User: The target is a LysR family transcriptional regulator from Gammaproteobacteria, possibly one domain of it: MKAKWLMDNELVYFASTRYLANHPQITEAKDLEQHRCLTYTLSKPSNLWRFNDGKEEIKIKVHERIRSDNPEMLVKMAKLGQGVAAMPRWMVEEELKSNELKIVLHQYQSFKLPMYLIYKDVEYQPQSIRSFIDFLSDYFCQQ
The starting minibinder, 63 residues long, is: RFLAPFLPFRFPADDDDSDYIIIIIIMDDGGEFKMAIRIRIYRDDDGERNVEAEFDPVPLSSQ

This is the structural model for those sequences.
Amino acid sequence: MKAKWLMDNELVYFASTRYLANHPQITEAKDLEQHRCLTYTLSKPSNLWRFNDGKEEIKIKVHERIRSDNPEMLVKMAKLGQGVAAMPRWMVEEELKSNELKIVLHQYQSFKLPMYLIYKDVEYQPQSIRSFIDFLSDYFCQQ
Amino acid sequence: RFLAPFLPFRFPADDDDSDYIIIIIIMDDGGEFKMAIRIRIYRDDDGERNVEAEFDPVPLSSQ
Repeated sequence: MKAKWLMDNELVYFASTRYLANHPQITEAKDLEQHRCLTYTLSKPSNLWRFNDGKEEIKIKVHERIRSDNPEMLVKMAKLGQGVAAMPRWMVEEELKSNELKIVLHQYQSFKLPMYLIYKDVEYQPQSIRSFIDFLSDYFCQQ
Repeated sequence: RFLAPFLPFRFPADDDDSDYIIIIIIMDDGGEFKMAIRIRIYRDDDGERNVEAEFDPVPLSSQ
């Protein structure tokens, strides 16, 4: 297997515009304790959200209103106004552009999450497969 | 449905009948965050290359 680095992800925190209009204002990480959070179970522990204010790491234990190992489910629930979620930015780019979802707590430093492309290390890749790998690399490099 | 990155891509013609697996993995150094997308490239019933992608909740663990 061959591993190719693609990019460093930015984790963003977000909720639907509707959710934010109907819930207490979120201006600092601790405010999340008053909110419904949609947690990703493959982030361990799933109920501990971390923020960096430039001096130290801030850890917030959030209330897990919905827990899932399916990122698509979590984004869908956030779009339905079910709470605050955390996902890599590229997963919600369209919803951010349309203002269906809004980023909160963007004042904190982003944690970088490296992304790798993993594929079989064979002597010859068909050009069609190589083209697709190159397409993916270019797509994520532009993020 | 998370297929947006793949929608504009069109496979060049080829005569290879094999399936290919590509995995996109995001994880931190401590192993506390993992997210994986399993991408299968296959030849459909019409003989054209297509892509199937899904999030993989058990990417590297042995049970």
Where does the binder sit?

Reply: On a largely greasy surface. The binder's first strand pairs with the target strand around Pro114, Tyr116 and Ile118. Its proline- and phenylalanine-rich opening loop covers a target helix containing Phe132, Phe135 and Tyr139. Phe2, Met35 and Phe55 cover a patch around Pro71, Trp90 and Met91, while Glu32 forms a salt bridge with target Arg50. The structures are models, and every effect on binding quoted here comes from a computed interface score, not an experiment.

User: The starting design is the current lead, then. What about a mutant with F2Y and P12E? Phe2 touches Glu72 and Trp90; Pro12 touches Ser128 and Ser131.

Reply: It is predicted to leave binding about unchanged, so the lead stays. Tyr2 keeps both contacts, adds Met91 and hydrogen-bonds to that residue's backbone. Glu12 only grazes Gln127 and Ser128. The gain at 2 may offset the loss at 12, but the pair can't be separated.

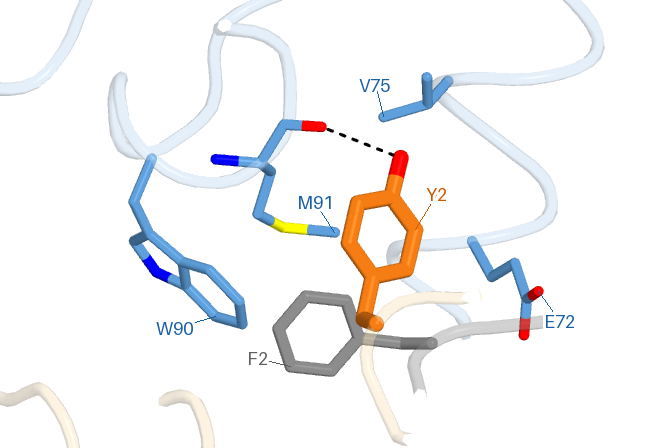
F2Y, with the old side chain in gray, the new one in orange and target residues Glu72, Trp90 and Met91 among those in blue. Each close-up shows one of several predicted models, with close polar atoms joined by dashes; the text goes by what most predictions agree on, which may be fewer bonds.

User: Next, F6M. What does Phe6 do in the loop?

Reply: It lies against Phe132 and Leu136 of the target. This mutant comes out level with the lead in the prediction, and the lead stays. Met6 keeps Phe132 but loses Leu136. Methionine is also large and greasy, which probably softens the change.

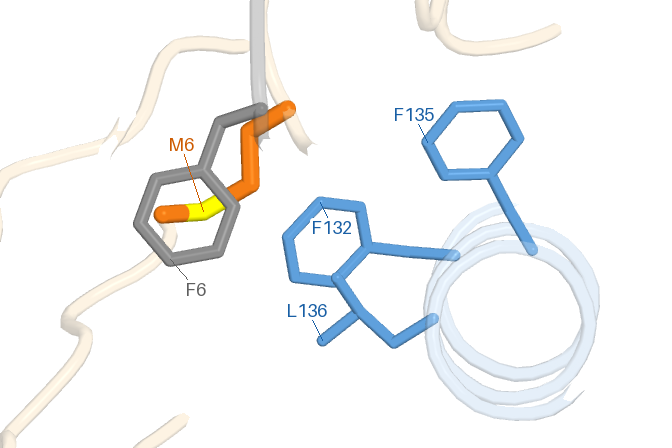
F6M beside target residues Phe132, Phe135 and Leu136.

User: And I39V, on the second strand, where Ile39 touches Phe132?

Reply: No real change in binding is predicted, and the lead is kept. Val39 still meets Phe132; it is only slightly smaller and equally nonpolar, so a small effect is plausible.

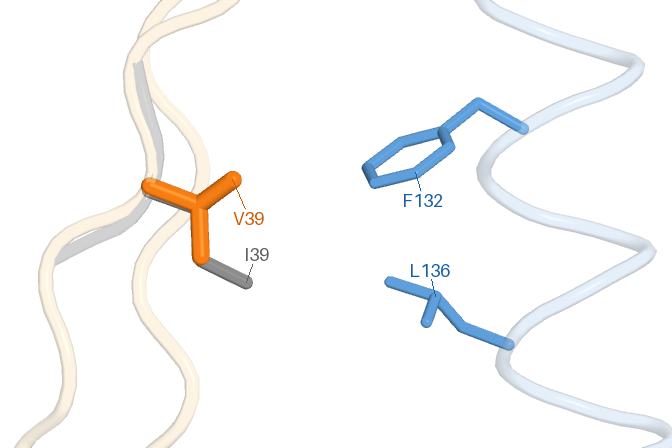
I39V beside target residues Phe132 and Leu136.

User: Try Y20L with V51A. Tyr20, on strand 1, contacts Pro126 and Ile129; Val51, on strand 3, contacts Phe132.

Reply: This double mutant is expected neither to help nor to hurt noticeably, so the lead is unchanged. Leu20 keeps Ile129 but drops Pro126, and Ala51 loses its target contact. Pro5 and Phe6 both reach Trp90 in this model, which may compensate.

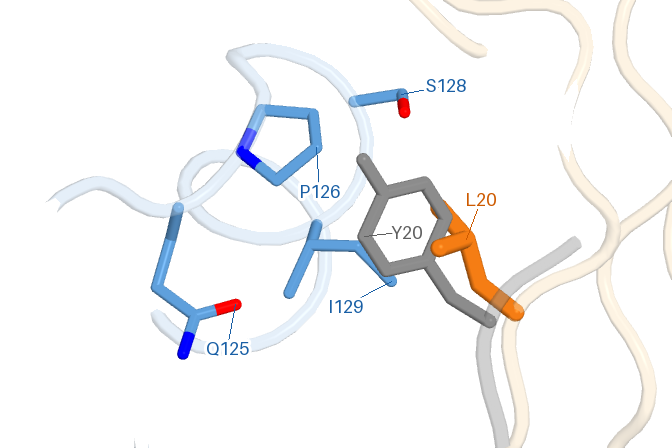
Y20L beside target residues Pro126, Ser128 and Ile129.

User: What of P5L plus F55L? Pro5 touches Tyr139, and Phe55 on strand 3 covers Pro71, Glu72 and Met91.

Reply: That mutant is a poorer predicted binder, and the lead stays. Leu5 keeps Tyr139 and adds Phe140, whereas Leu55 loses Met91, and neighbouring Met35 loses Met87. The smaller, non-aromatic side chain at 55 is a likely weak point, though this pair doesn't prove it.

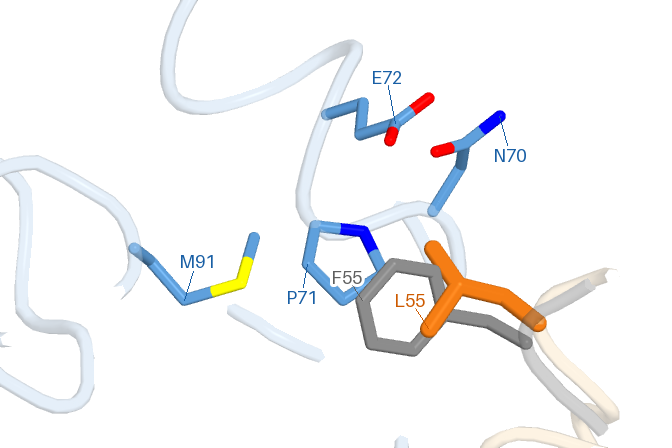
F55L beside target residues Asn70, Pro71, Glu72 and Met91.

User: Ile25 pairs backbone to backbone with Tyr116, and its side chain touches Ile118. What does I25W do?

Reply: Predicted binding is about the same, so the lead stands. Trp25 keeps the backbone pairing but not the Ile118 contact, which the binder's Leu60 picks up instead. Asp28 also gains a salt bridge with Arg50. Those gains may balance the loss.

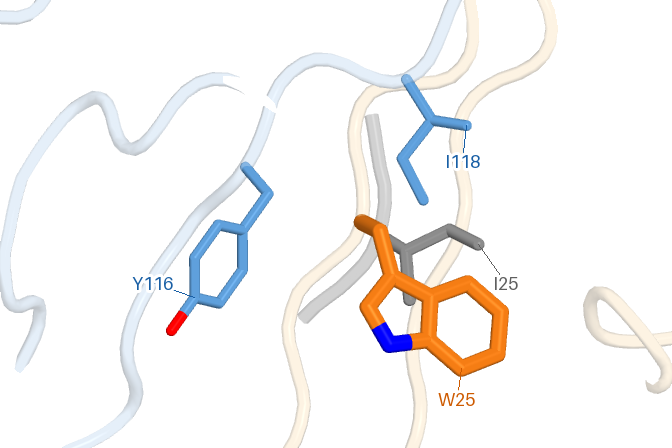
I25W beside target residues Tyr116 and Ile118.

User: Now Y20F with F33L. Tyr20 is at Pro126 and Ile129 again; Phe33, in a loop, touches Tyr40, Ser43 and Leu113.

Reply: This mutant is predicted to diminish binding, and the lead is kept. Phe20 retains both contacts, but Leu33 has no lasting one. Next to it, Glu32 loses its salt bridge with Arg50 and its backbone bond with Lys44. The likelier culprit is F33L, since leucine is smaller and lacks the aromatic ring, but the two substitutions aren't tested apart.

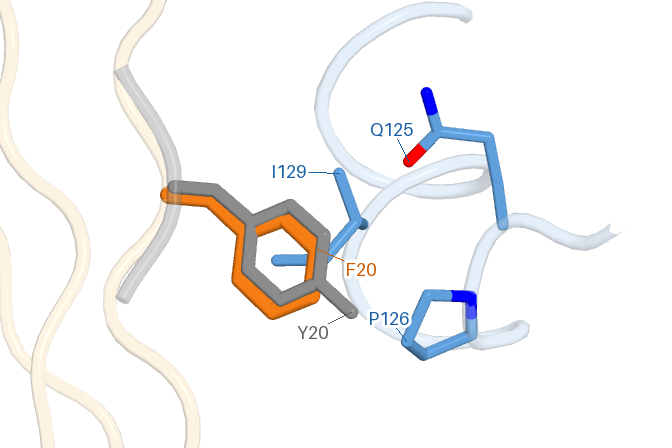
Y20F beside target residues Gln125, Pro126 and Ile129.

User: How about I41V with F55L? Ile41, on strand 2, touches Ile129 and Phe132, and Phe55 has its usual three contacts.

Reply: It comes out behind in the prediction, so the lead stays. Val41 keeps both contacts. Leu55 holds Pro71 and gains Asn70, but loses Glu72 and Met91, and Met35 again loses Met87. F55L has now appeared in two weaker predicted mutants with different partners, which strengthens the suspicion without isolating it.

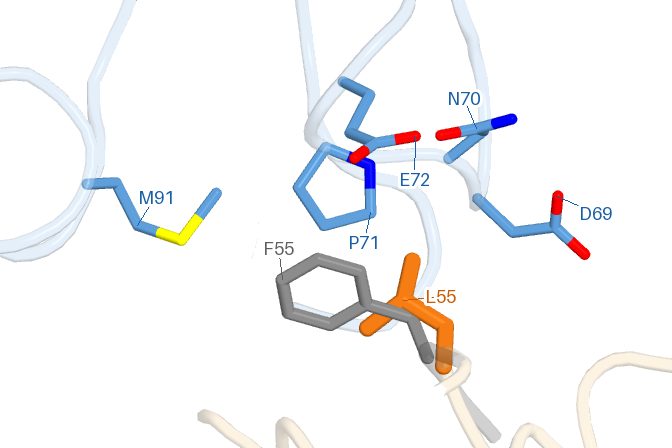
F55L, from the mutant that also carries I41V, beside target residues Asn70, Pro71, Glu72 and Met91.

User: What if Ile41 goes the other way in size, with I41W alone?

Reply: That is expected to hurt, and the lead is unchanged. Trp41 keeps Ile129 and Phe132 and even adds Ser128. However, Phe11 loses Ser128 and Phe132, and Pro12 loses Ser131. The bulky ring system probably crowds its neighbours.

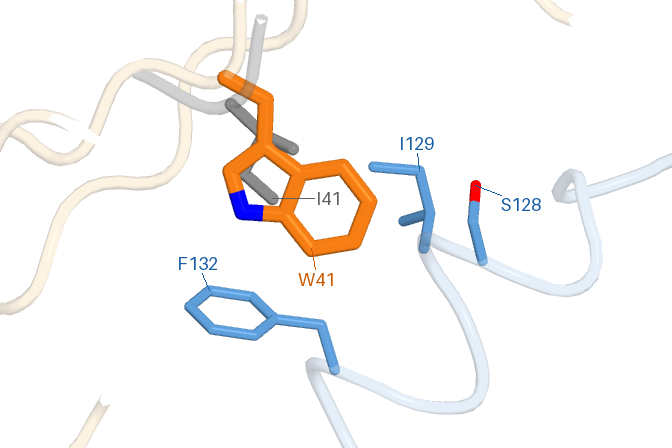
I41W beside target residues Ser128, Ile129 and Phe132.

User: Take R1S and I23Y together. Arg1 only brushes Glu72, and Ile23 pairs with Ile118 through its backbone.

Reply: This mutant is predicted to boost binding and becomes the current lead, so Ser1 and Tyr23 carry forward. Ser1 now pairs with Met91 backbone to backbone. Tyr23 keeps its pairing and also covers Ile118 with its side chain, while Pro5 reaches Trp90 and Phe140. Tyrosine's larger aromatic surface may contribute, but the credit can't be divided between the two.

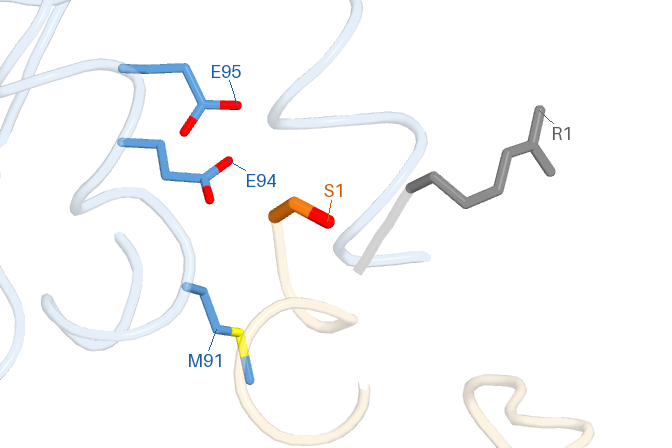
R1S, with the old binder laid onto the new pose, beside target residues Met91, Glu94 and Glu95.

User: From that lead, what about I25L with L60V? Ile25 still has its backbone bond to Tyr116 and its contact with Ile118; Leu60 has no lasting target contact.

Reply: The prediction puts it level, so the lead stays. Leu25 keeps both interactions and Val60 still makes none. Leucine and isoleucine are the same size and equally greasy, which fits.

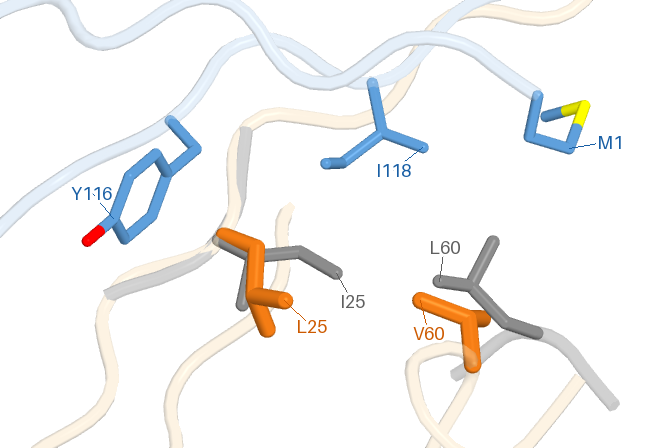
I25L and L60V beside target residues Met1, Tyr116 and Ile118.

User: And S61R, near the tail, where Ser61 touches nothing lasting?

Reply: Predicted binding hardly moves, and the lead stands. Arg61 merely grazes Leu42, so the new charge seems to find no firm partner.

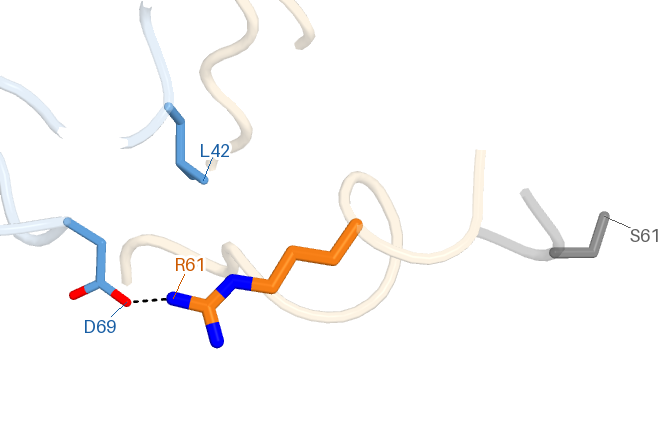
S61R, with the old binder laid onto the new pose, beside target residues Leu42 and Asp69.

User: Met35, on strand 2, touches Tyr40, Pro71, Met87, Pro88 and Met91. What does M35Q do?

Reply: It is predicted to weaken binding, so the lead is kept. Gln35 keeps only Pro71 and gains a hydrogen bond to Trp90. A polar side chain is probably a poor match for so greasy a pocket, and one hydrogen bond seems not to make up for it.

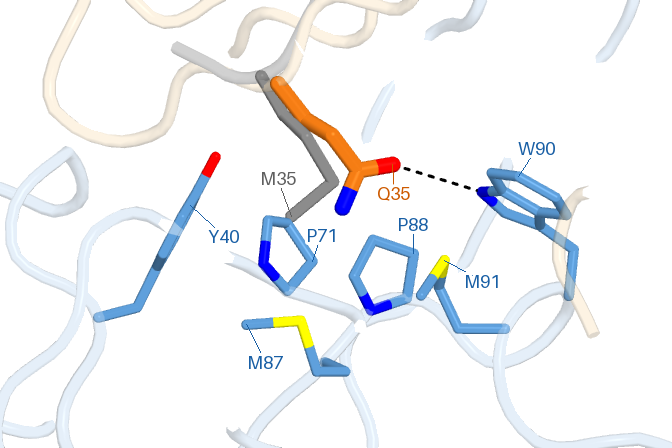
M35Q beside target residues Tyr40, Pro71, Met87, Pro88, Trp90 and Met91.

User: I22M next. Ile22, on strand 1, touches Leu117, Tyr119, Phe132 and Ile133.

Reply: This one is a better predicted binder and takes over as the current lead, with Met22 joining Ser1 and Tyr23. Met22 touches the same four residues, so the contacts don't explain the gain. As the only substitution in this mutant, though, it owns the predicted effect.

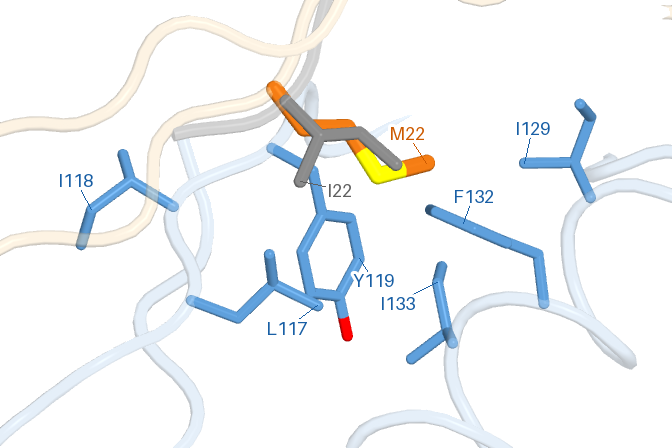
I22M beside target residues Leu117, Tyr119, Phe132 and Ile133.

User: On the new lead, does I41F behave like the other changes at 41? Ile41 still touches Ile129 and Phe132.

Reply: It too is predicted to diminish binding, so the lead stays. Phe41 keeps both contacts, but Phe11 loses Phe132, Met22 loses Ile133, and Tyr20 trades Pro126 for Lys120. As with tryptophan, the extra bulk probably disturbs the neighbours.

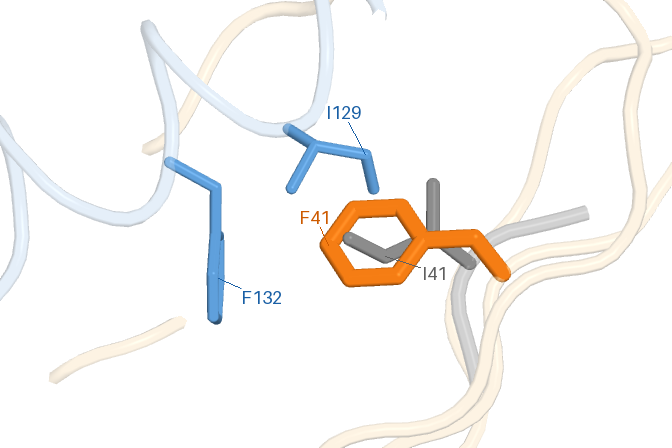
I41F beside target residues Ile129 and Phe132.

User: Add I26R to I41F. Ile26, on strand 1, touches Leu113 and Met115, and Ile41 is as before.

Reply: That mutant is predicted to weaken binding by a large margin, and the lead is unchanged. Arg26 hydrogen-bonds to the backbone of Lys112 and touches Phe111 and Leu113, but lies close to Arg50, a like charge. Phe41 keeps only Phe132. The whole pose shifts, costing Ser1 its bond to Met91. I41F alone is less damaging in the prediction, so I26R probably adds much of the harm, plausibly through charge repulsion.

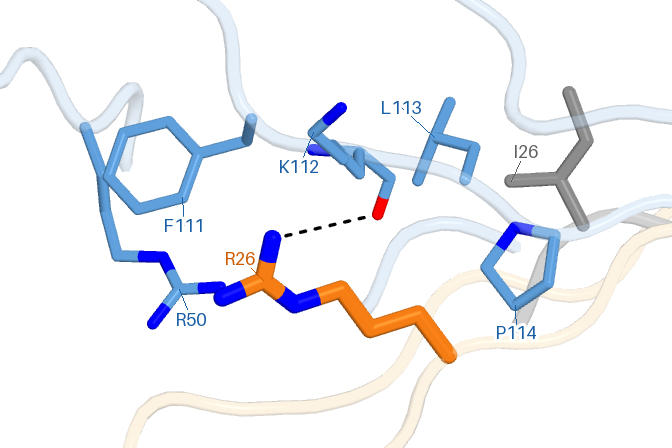
I26R, with the old binder laid onto the new pose, beside target residues Arg50, Phe111, Lys112 and Leu113.

User: Last pair: K34F and R49Y. Lys34 bonds through its backbone to Tyr40 and Leu42; Arg49 hydrogen-bonds to Ser128.

Reply: It comes out behind in the prediction, so the lead stays. Phe34 covers Tyr40, Ser43, Pro88 and Leu113 but loses the pairing with Leu42, and Tyr49 keeps Ser128. Glu32 loses both Arg50 and Lys44, as it does in the F33L mutant. Losing that salt bridge may outweigh the added greasy contact, though neither substitution is isolated.

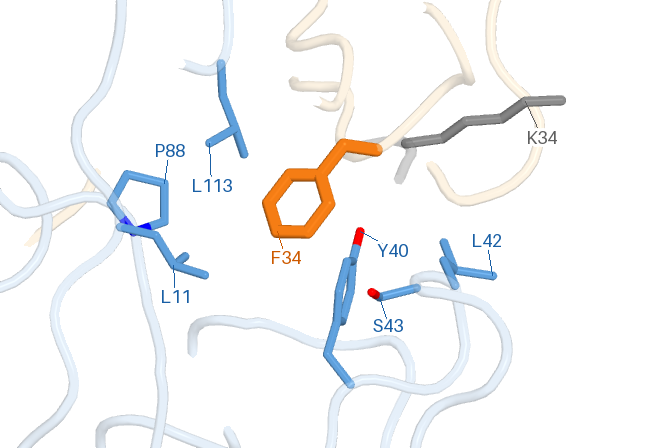
K34F beside target residues Tyr40, Leu42, Ser43, Pro88 and Leu113.

User: So which design finishes as the overall best?

Reply: The one carrying R1S, I22M and I23Y, a better predicted binder than the start: SFLAPFLPFRFPADDDDSDYIMYIIIMDDGGEFKMAIRIRIYRDDDGERNVEAEFDPVPLSSQ

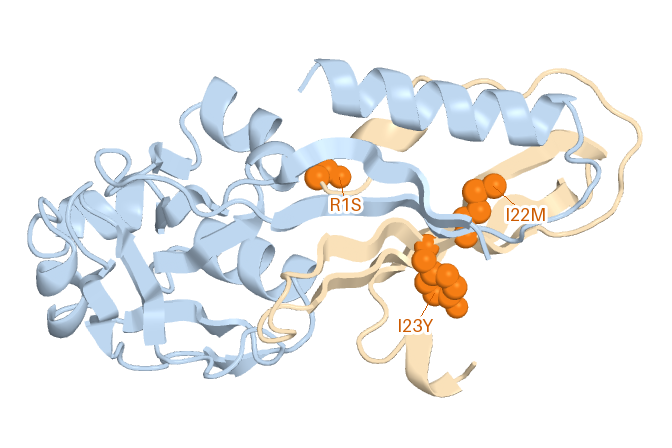
The whole final complex, with the target in pale blue, the binder in pale orange and the side chains that differ from the start as orange spheres.

User: What does this target want from a binder?

Reply: The predictions favor a greasy first strand that pairs with the target's Pro114 to Ile118 stretch. Methionine does well at 22, and tyrosine at 23 looks promising, though it was only tried together with Ser1. Position 25 tolerates leucine or tryptophan. Position 26 should stay nonpolar, and a positive charge there, near Arg50, is best avoided.

At 35, the predictions favor a greasy side chain such as methionine for the pocket around Pro71, Met87 and Met91, not a polar one. At 41, isoleucine looks best: phenylalanine and tryptophan each fare worse alone, while valine was only tested alongside F55L. Keeping Phe33 and Phe55 seems wise, although their leucine versions were never tested alone. It also seems wise to protect Glu32's salt bridge with Arg50, since both mutants that lose it, F33L with Y20F and K34F with R49Y, are predicted to be weaker.

Elsewhere there is more freedom. Methionine at 6 and valine at 39 cost little in the prediction, and arginine at 61, out at the edge, gains nothing clear. The broader lesson is to judge a substitution by its neighbours too: a new side chain can keep all its own contacts and still come out behind.